The nanobody covered one face of a β-sheet, along with parts of its neighboring loops, in a signal transduction histidine kinase from Nonomuraea. The sequence modelled may be just one domain of that protein.

Target: MRGGRSLAETLGEDLDEWSARTGITVETWALPDHDVPPRLADGIRRALREALANVERFSRPRVVSVAITVSPSGLRMTVADDGEGTGWELAGLRAVFAELGGRVSANHLPGQGTTLTGVVARAR

Starting nanobody: QVQLVESGGGLVQAGGSLRLSCAASGFTGPPPQVAWYRQAPGKEREWVAAIFVIFGSTKYADSVKGRFTISRDNAKNTVYLQMNSLKPEDTAVYYCYVFDVDEYWGQGTQVTVSA

Modelled complex:
């Protein structure tokens, strides 16, 4: 049976539910345009959850922008917000990306917001 | 191999203009954030402007809003900082910066604004 949602639909629903609960606007710029192996799909969802938790807890923005792509060169996740808060806690995100064989980091621009970028090279 | 090469610095009188360029190579796909920082003698490096390529947005430090413009070439390998109405306070070494999981810095280009 080919029931269920694509990865993109699943991530979109996760974003919509988070946005509705928090009142934070999500601008979605890219989501994966094809399904991926279950371990990678699960890792992407967990990473997104951890990133959004940081946005909610530490940044308190009006808007967060999300782009998640998977290509032959790998996974790339970018989450950027317009919040003034700092002090993101990356341990959970680092753990998820380490399980996927990748890396993640965040950078804050004073008065402009925080940008998280994570990559996994040659993701299956 | 990531490489950042700045150019366009120089000496200019107050009220003048300069255009800085940052040529970037070695990235796999568009980096999420490209920025300019500057460091004046005896001061800490400070952020000046950023462009978020994926989101198509630009941001500026309050001290340069309305005077400086960050932009990107259609070829996407070069980022510019157009600096208008320059003041002596803008005198600094200007650094190109890319954030893409790691941080990458250019070598810097000197801008000197004389009274």
């Amino acid at each position: 049976m080919r029931g269920g949602r694509s990865l993109a639909e699943t991530l979109g629903e996760d974003l919509d539910e988070w946005s509705a609960r928090t009142g934070i606007t999500v601008e979605t710029w890219a989501l994966p345009d094809h399904d991926v192996p279950p371990r990678l799909a699960d890792g992407i969802r967990r990473a997104l959850r951890e990133a959004l938790a940081n946005v909610e807890r530490f940044s308190r923005p009006r808007v967060v922008s999300v782009a998640i792509t998977v290509s032959p060169s790998g996974l790339r996740m970018t989450v950027a917000d317009d919040g003034e808060g700092t002090g993101w806690e990356l341990a959970g995100l680092r753990a998820v990306f380490a399980e996927l064989g990748g890396r993640v980091s965040a950078n804050h621009l004073p008065g402009q917001g925080t940008t998280l970028t994570g990559v996994v090279a040659r993701a299956r | 191999q990531v490489q950042l090469v700045e150019s366009g610095g120089g000496l200019v009188q107050a009220g003048g203009s300069l255009r800085l360029s940052c040529a970037a190579s070695g990235f796999t796909g568009p980096p999420p954030q490209v920025a300019w920082y500057r460091q004046a003698p005896g001061k800490e490096r400070e952020w000046v402007a950023a462009i978020f390529v994926i989101f198509g947005s630009t941001k500026y430090a309050d001290s340069v809003k309305g005077r400086f413009t960050i932009s990107r070439d259609n070829a996407k390998n070069t980022v510019y900082l157009q600096m208008n109405s320059l003041k002596p306070e803008d005198t600094a070494v200007y650094y190109c910066y890319v954030f893409d999981v790691d941080e990458y810095w250019g070598q810097g280009t000197q801008v000197t604004v004389s009274a």

Numbering runs sequentially along each chain rather than by an antibody scheme. All structures and binding effects here were computed estimates that only experiments could confirm. Each mutant was made from, and compared with, the best design so far, called the parent.

F52V+F55L+D100T vs. the parent (predicted binding): advantage to the mutant, which became the new parent. In CDR2, V52 only grazed the target's L109, where phenylalanine had rested. L55 traded a broad aromatic contact for one with target A80 and D81, while neighboring I54 gained backbone hydrogen bonds to target W29 and S65. In CDR3, T100 gave up a salt bridge to target R76. Smaller side chains may have let CDR2 settle closer, though no edit could be credited alone.

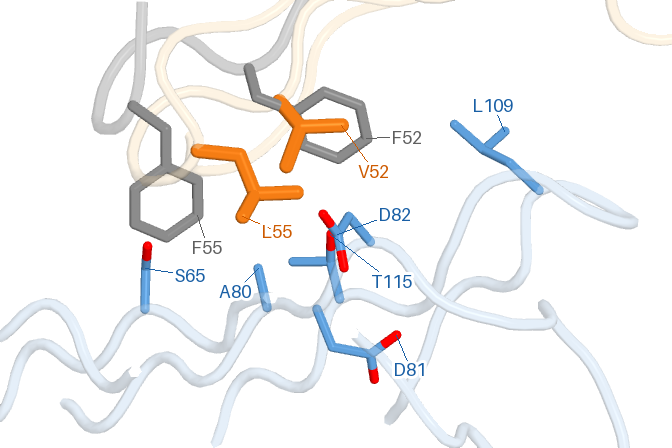
F55L and F52V near target A80, D81 and L109, with the old binder laid onto the new pose, old side chains gray, new ones orange and target residues blue. The close-ups each come from a single predicted structure, whose polar contacts are dashed; the text follows the consensus of the predictions, so the two can differ.

Q33T probably left the binder holding the target less tightly, by the prediction, and was dropped. This CDR1 glutamine had hydrogen-bonded to target N107 and T115, whereas threonine merely leaned on L109. The shorter side chain apparently offered too little in exchange.

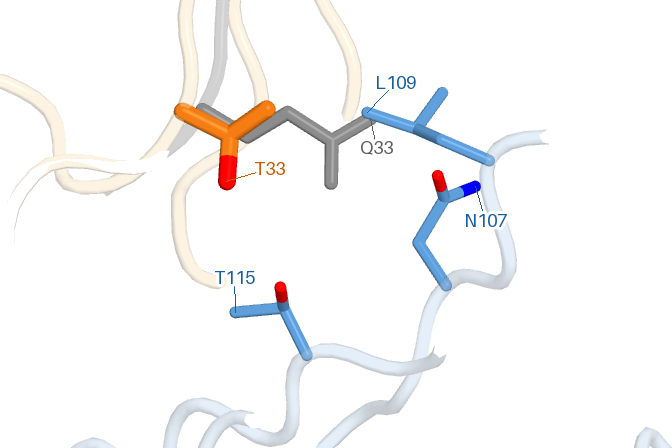
Q33T beside target N107, L109 and T115.

Summary for Y97N+T100D: a neutral change in predicted binding, so the parent stayed. In CDR3, asparagine lost the tyrosine's hydrogen bond and packing with target N107, while aspartate restored the salt bridge to target R76. The effects may have cancelled, or both may have been small.

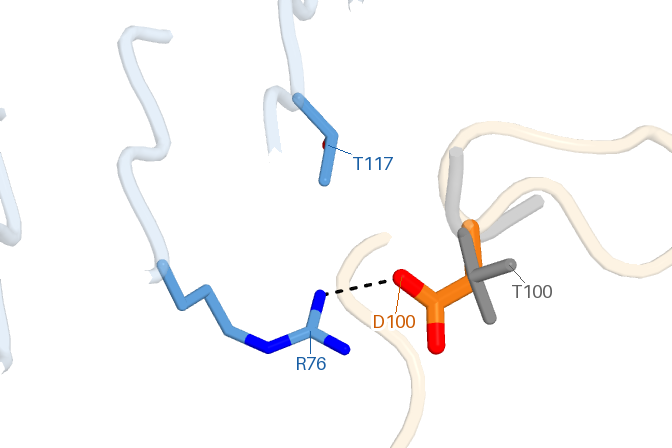
T100D with target R76 and T117.

G29Y+I54L vs. the parent (predicted binding): advantage to the mutant, and both edits were kept. Tyrosine gave CDR1 a contact with target R76 that glycine had lacked. L54 preserved the backbone bonds to target W29 and S65, and reached A67 while leaving V79 and A80. Either the added ring or the reshaped hydrophobic contact could have helped.

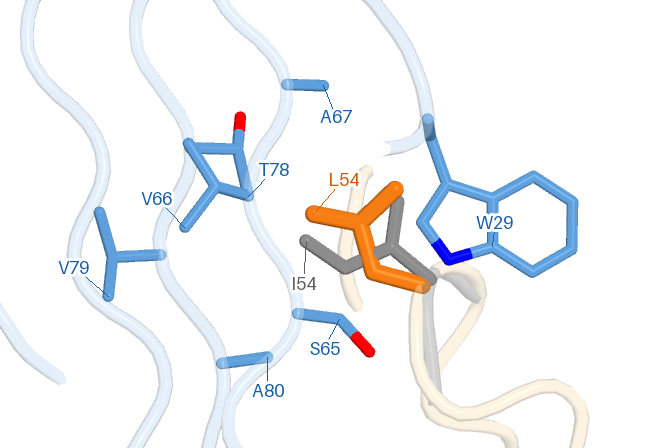
I54L among target W29, S65, V66, A67 and T78.

F99Y probably loosened binding, according to the prediction, and was not kept. The CDR3 phenylalanine had lain across target S105, A106, N107 and T115. Tyrosine added hydrogen bonds to target S105, T115 and T117, but the binder's Y97 stopped packing against N107 and its Y60 lost a backbone bond to Q112. Burying a hydroxyl costs contact with water, and the new bonds perhaps failed to repay that.

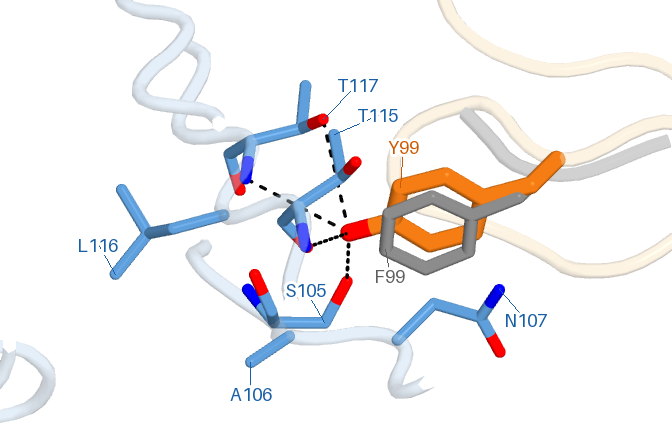
F99Y with target S105, N107, T115 and T117.

Summary for A50I+L55K+T100S: a large predicted setback, and the parent stood. In CDR2, isoleucine met target Q112 instead of L109, and lysine only skimmed the A80–D82 stretch that leucine had covered. The binder's L54 also lost its bond to target S65, while S100 remained as peripheral as threonine. A disturbed CDR2 seemed the likeliest cause.

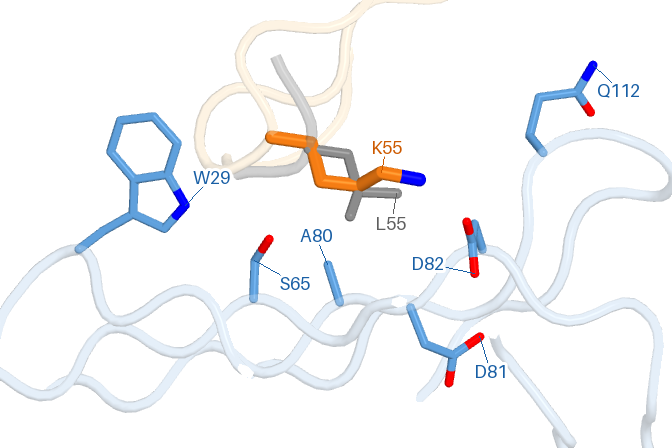
L55K near target A80, D81 and D82.

T28D vs. the parent (predicted binding): a tie, and the edit was not adopted. Neither residue made a lasting contact from this CDR1 position, so the added charge apparently went unused.

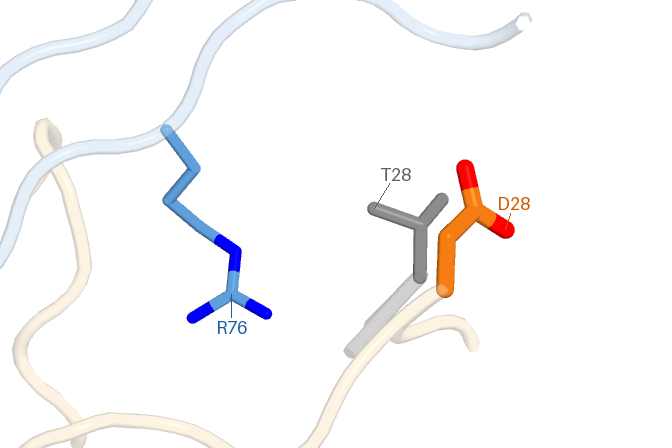
T28D and target R76.

Y97V+F99L probably left binding far weaker, as modelled, and was discarded. Valine lost the tyrosine's hold on target N107, and leucine left the phenylalanine's site for target L109. The pose shifted, and the binder's Q33 lost its hydrogen bonds. Since Y97 had been replaced earlier without net loss, F99L was the stronger suspect, though it was not tested alone.

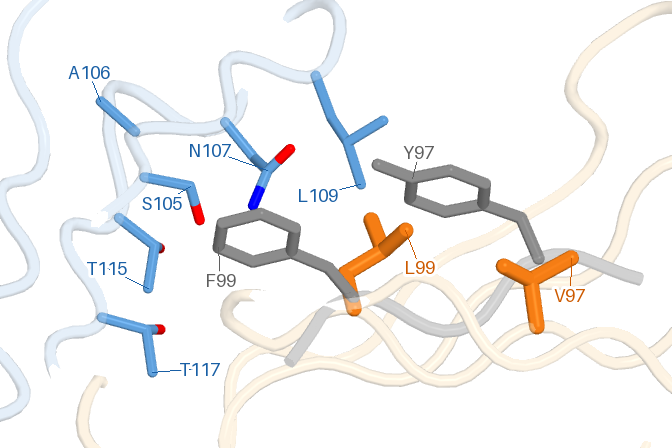
F99L and Y97V near target N107, L109 and T115.

Summary for L54A+L55R: a large setback in computed binding, so neither edit was kept. Alanine retained the backbone bond to target W29 and a contact with T78, but lost S65, V66 and A67. Arginine lay against target D81 and D82 without forming a salt bridge, and gave up A80. Both edits removed nonpolar contact, which plausibly explained the drop.

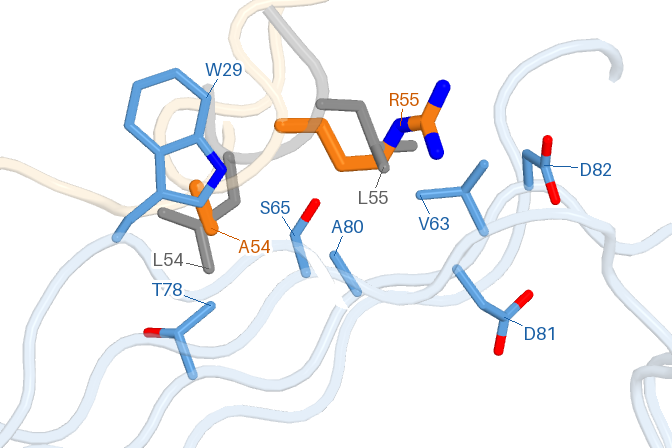
L54A and L55R with target W29, S65, T78, D81 and D82.

L54M+V101S vs. the parent (predicted binding): a large advantage to the parent, which stayed. The mutant could not be placed reliably on the target, so its contacts were unknown. In the parent, CDR3's V101 had nestled against target R103, V104 and V119, with a backbone bond to S105. Making it polar while also altering L54 may have weakened separate anchors at once.

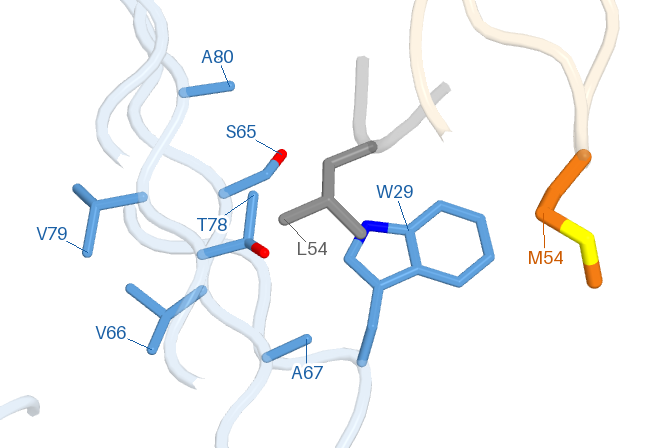
L54M near target W29, S65 and T78, with the mutant laid onto the parent's pose.

P32S probably tightened binding, by the prediction, and was carried forward. The CDR1 proline had rested on target T78, whereas serine hydrogen-bonded to R76 and T117. The loop's contacts rearranged, with the binder's P30 now against target R76 and its Y29 against V119, although Q33 lost its bond to target T115. A small hydroxyl seemed to suit these polar neighbors.

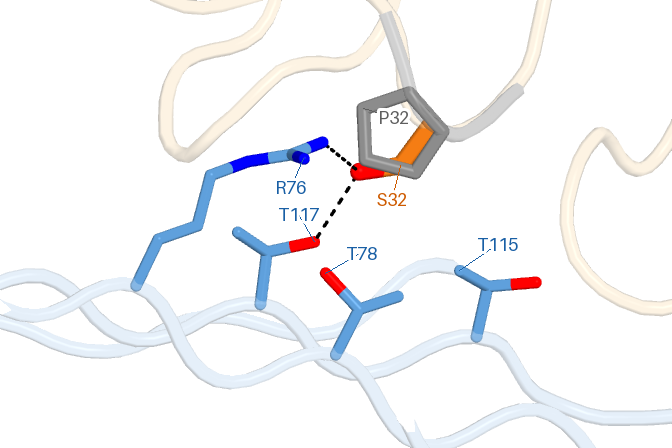
P32S with target R76, T78 and T117.

Summary for Y29L+P31T: a large predicted setback, and both edits were dropped. Leucine lost the tyrosine's contact with target V119, and threonine lost the proline's faint touch on R76. The binder's P30 and S32 also let go of R76, suggesting that the replaced residues had helped hold CDR1 in shape.

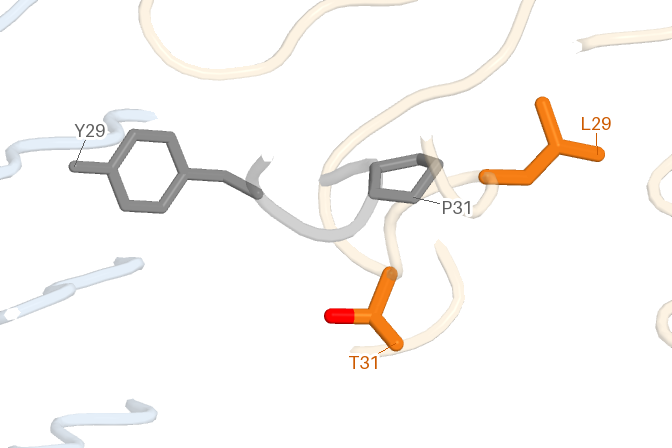
Y29L and P31T, with the old binder laid onto the new pose and no target residue close enough to draw.

S32L+V52F vs. the parent (predicted binding): advantage to the parent, which was retained. Leucine replaced the serine's hydrogen bonds to target R76 and T117 with nonpolar contact, and phenylalanine pressed against target L109, Q112 and G113. The binder's T100 lost a backbone bond to target T117. Extra bulk apparently did not make up for the missing bonds.

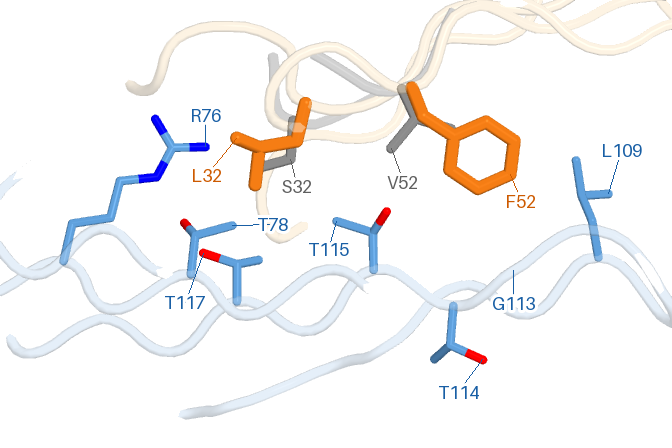
S32L and V52F with target R76, L109, G113 and T117.

Y97A+V101D probably left the binder much more loosely bound, as computed, and was set aside. Alanine no longer reached target N107. Aspartate formed a salt bridge with target R103 but surrendered the valine's contacts with V104, T117 and V119 and its backbone bond to S105. The binder's F99 lost much of its packing too. A charge seemed a poor substitute on this partly hydrophobic patch.

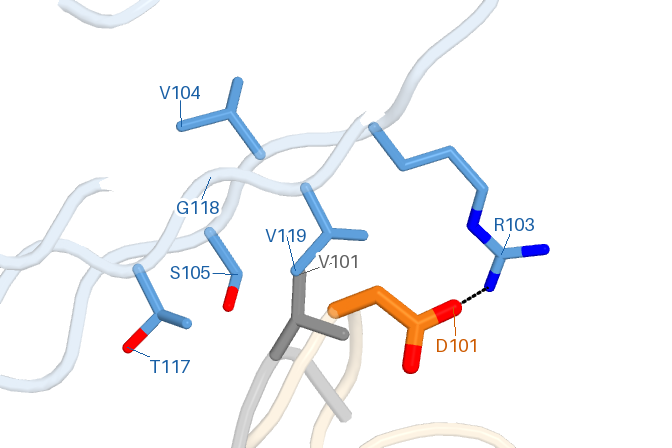
V101D with target R103, V104, S105 and V119.

Summary for Q33V+S57T: a neutral change in predicted binding, leaving the parent in place. Valine exchanged the glutamine's hydrogen bond to target N107 for packing against N107 and T115, while CDR2 position 57 stayed out of steady contact. Position 33 thus seemed able to do without a hydrogen bond, perhaps because valine made contacts that threonine had not.

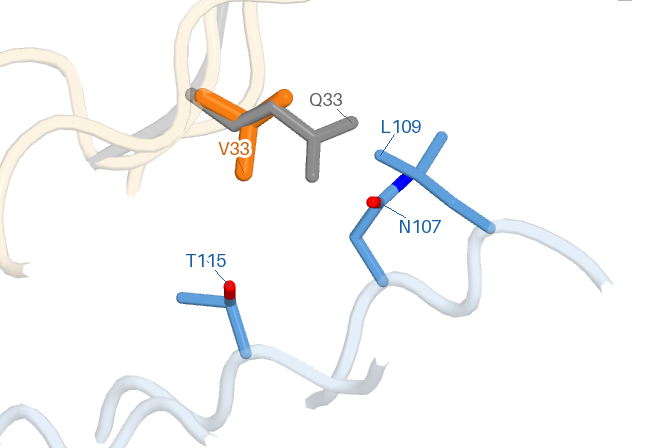
Q33V with target N107, L109 and T115.

Q33V+G56R vs. the parent (predicted binding): advantage to the mutant, which became the parent. Valine again lay against target N107 and T115. In CDR2, arginine reached target W29, where glycine had made no lasting contact. Arginine's flat, charged end suits an aromatic ring, and the preceding tie pointed to G56R as the likelier source of the gain.

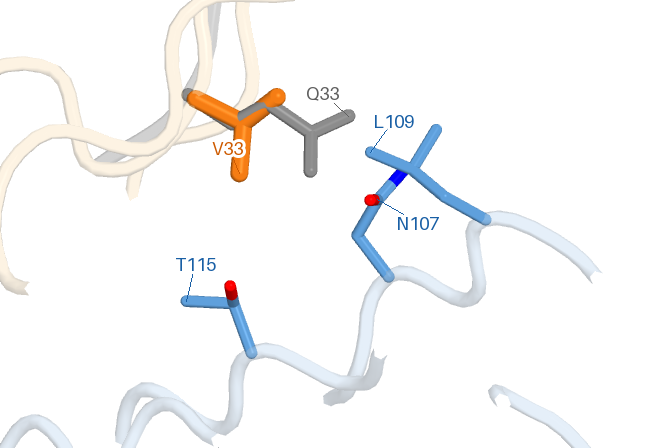
Q33V beside target N107, L109 and T115.

L54K+F99W+V101S probably weakened binding greatly, by the prediction, and was rejected. No dependable pose emerged, so contacts could not explain the result. The edits put a charge, a larger ring and a hydroxyl at well-packed hydrophobic positions, any of which might have been disruptive.

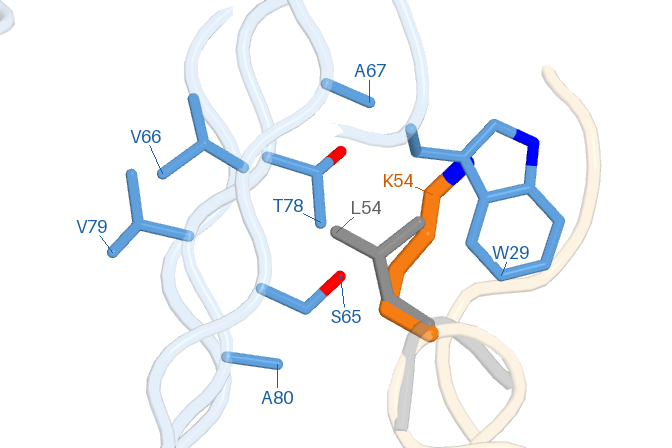
L54K near target W29, S65, A67 and T78.

Summary for Y29M+A50I: a predicted setback, so the parent stayed. Methionine still touched target V119 and isoleucine still touched L109, but the binder's V33 lost target N107 and its framework W47 lost L109. The larger residue at 50 may have crowded its neighbors, although losing the ring at 29 could also have mattered.

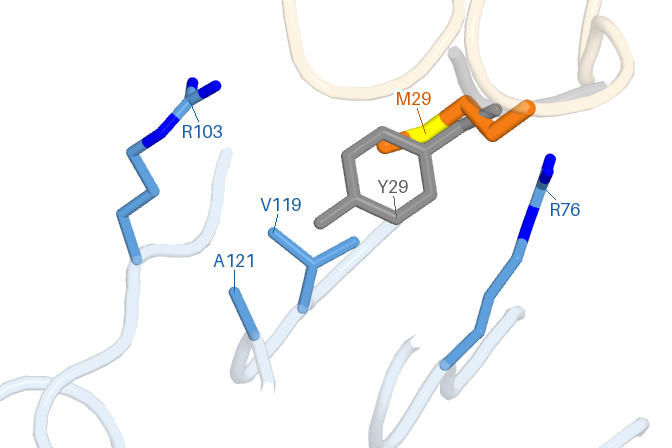
Y29M with target R76, R103 and V119.

The best design overall carried G29Y+P32S+Q33V+F52V+I54L+F55L+G56R+D100T. It was predicted to bind far better than the starting nanobody, with a confidently modelled interface.

Final nanobody: QVQLVESGGGLVQAGGSLRLSCAASGFTYPPSVVAWYRQAPGKEREWVAAIVVLLRSTKYADSVKGRFTISRDNAKNTVYLQMNSLKPEDTAVYYCYVFTVDEYWGQGTQVTVSA

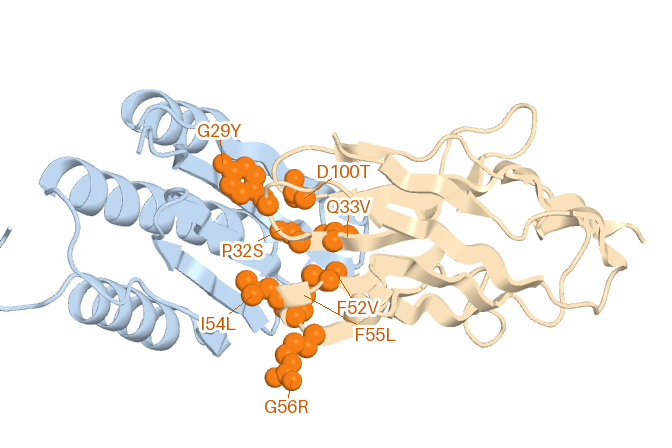
The final complex, with the target pale blue, the binder pale orange and side chains that differ from the start as orange spheres.

For this target, the predictions favored well-fitted hydrophobic side chains across the sheet. In CDR3, that meant phenylalanine at 99 over target S105–N107 and valine at 101 against V104 and V119, supported by the binder's Y97 at target N107 and its D102 salt bridge to target R103. In CDR2, they favored leucines at 54 and 55, covering target W29, S65–A67 and A80–D82, with arginine at 56 against W29 and small residues at 50 and 52. In CDR1, they favored tyrosine at 29, the prolines at 30 and 31, a small hydrogen-bonding serine at 32 for target R76 and T117, and valine or glutamine rather than threonine at 33.

The predictions argued against a hydroxyl on the ring at 99. They also disfavored mutants with polar or charged residues at 101, positive charge at 54 or 55, or added bulk at 50 and 52, though that evidence came from combined edits. New hydrogen bonds and salt bridges were not enough when they came at the expense of existing packing.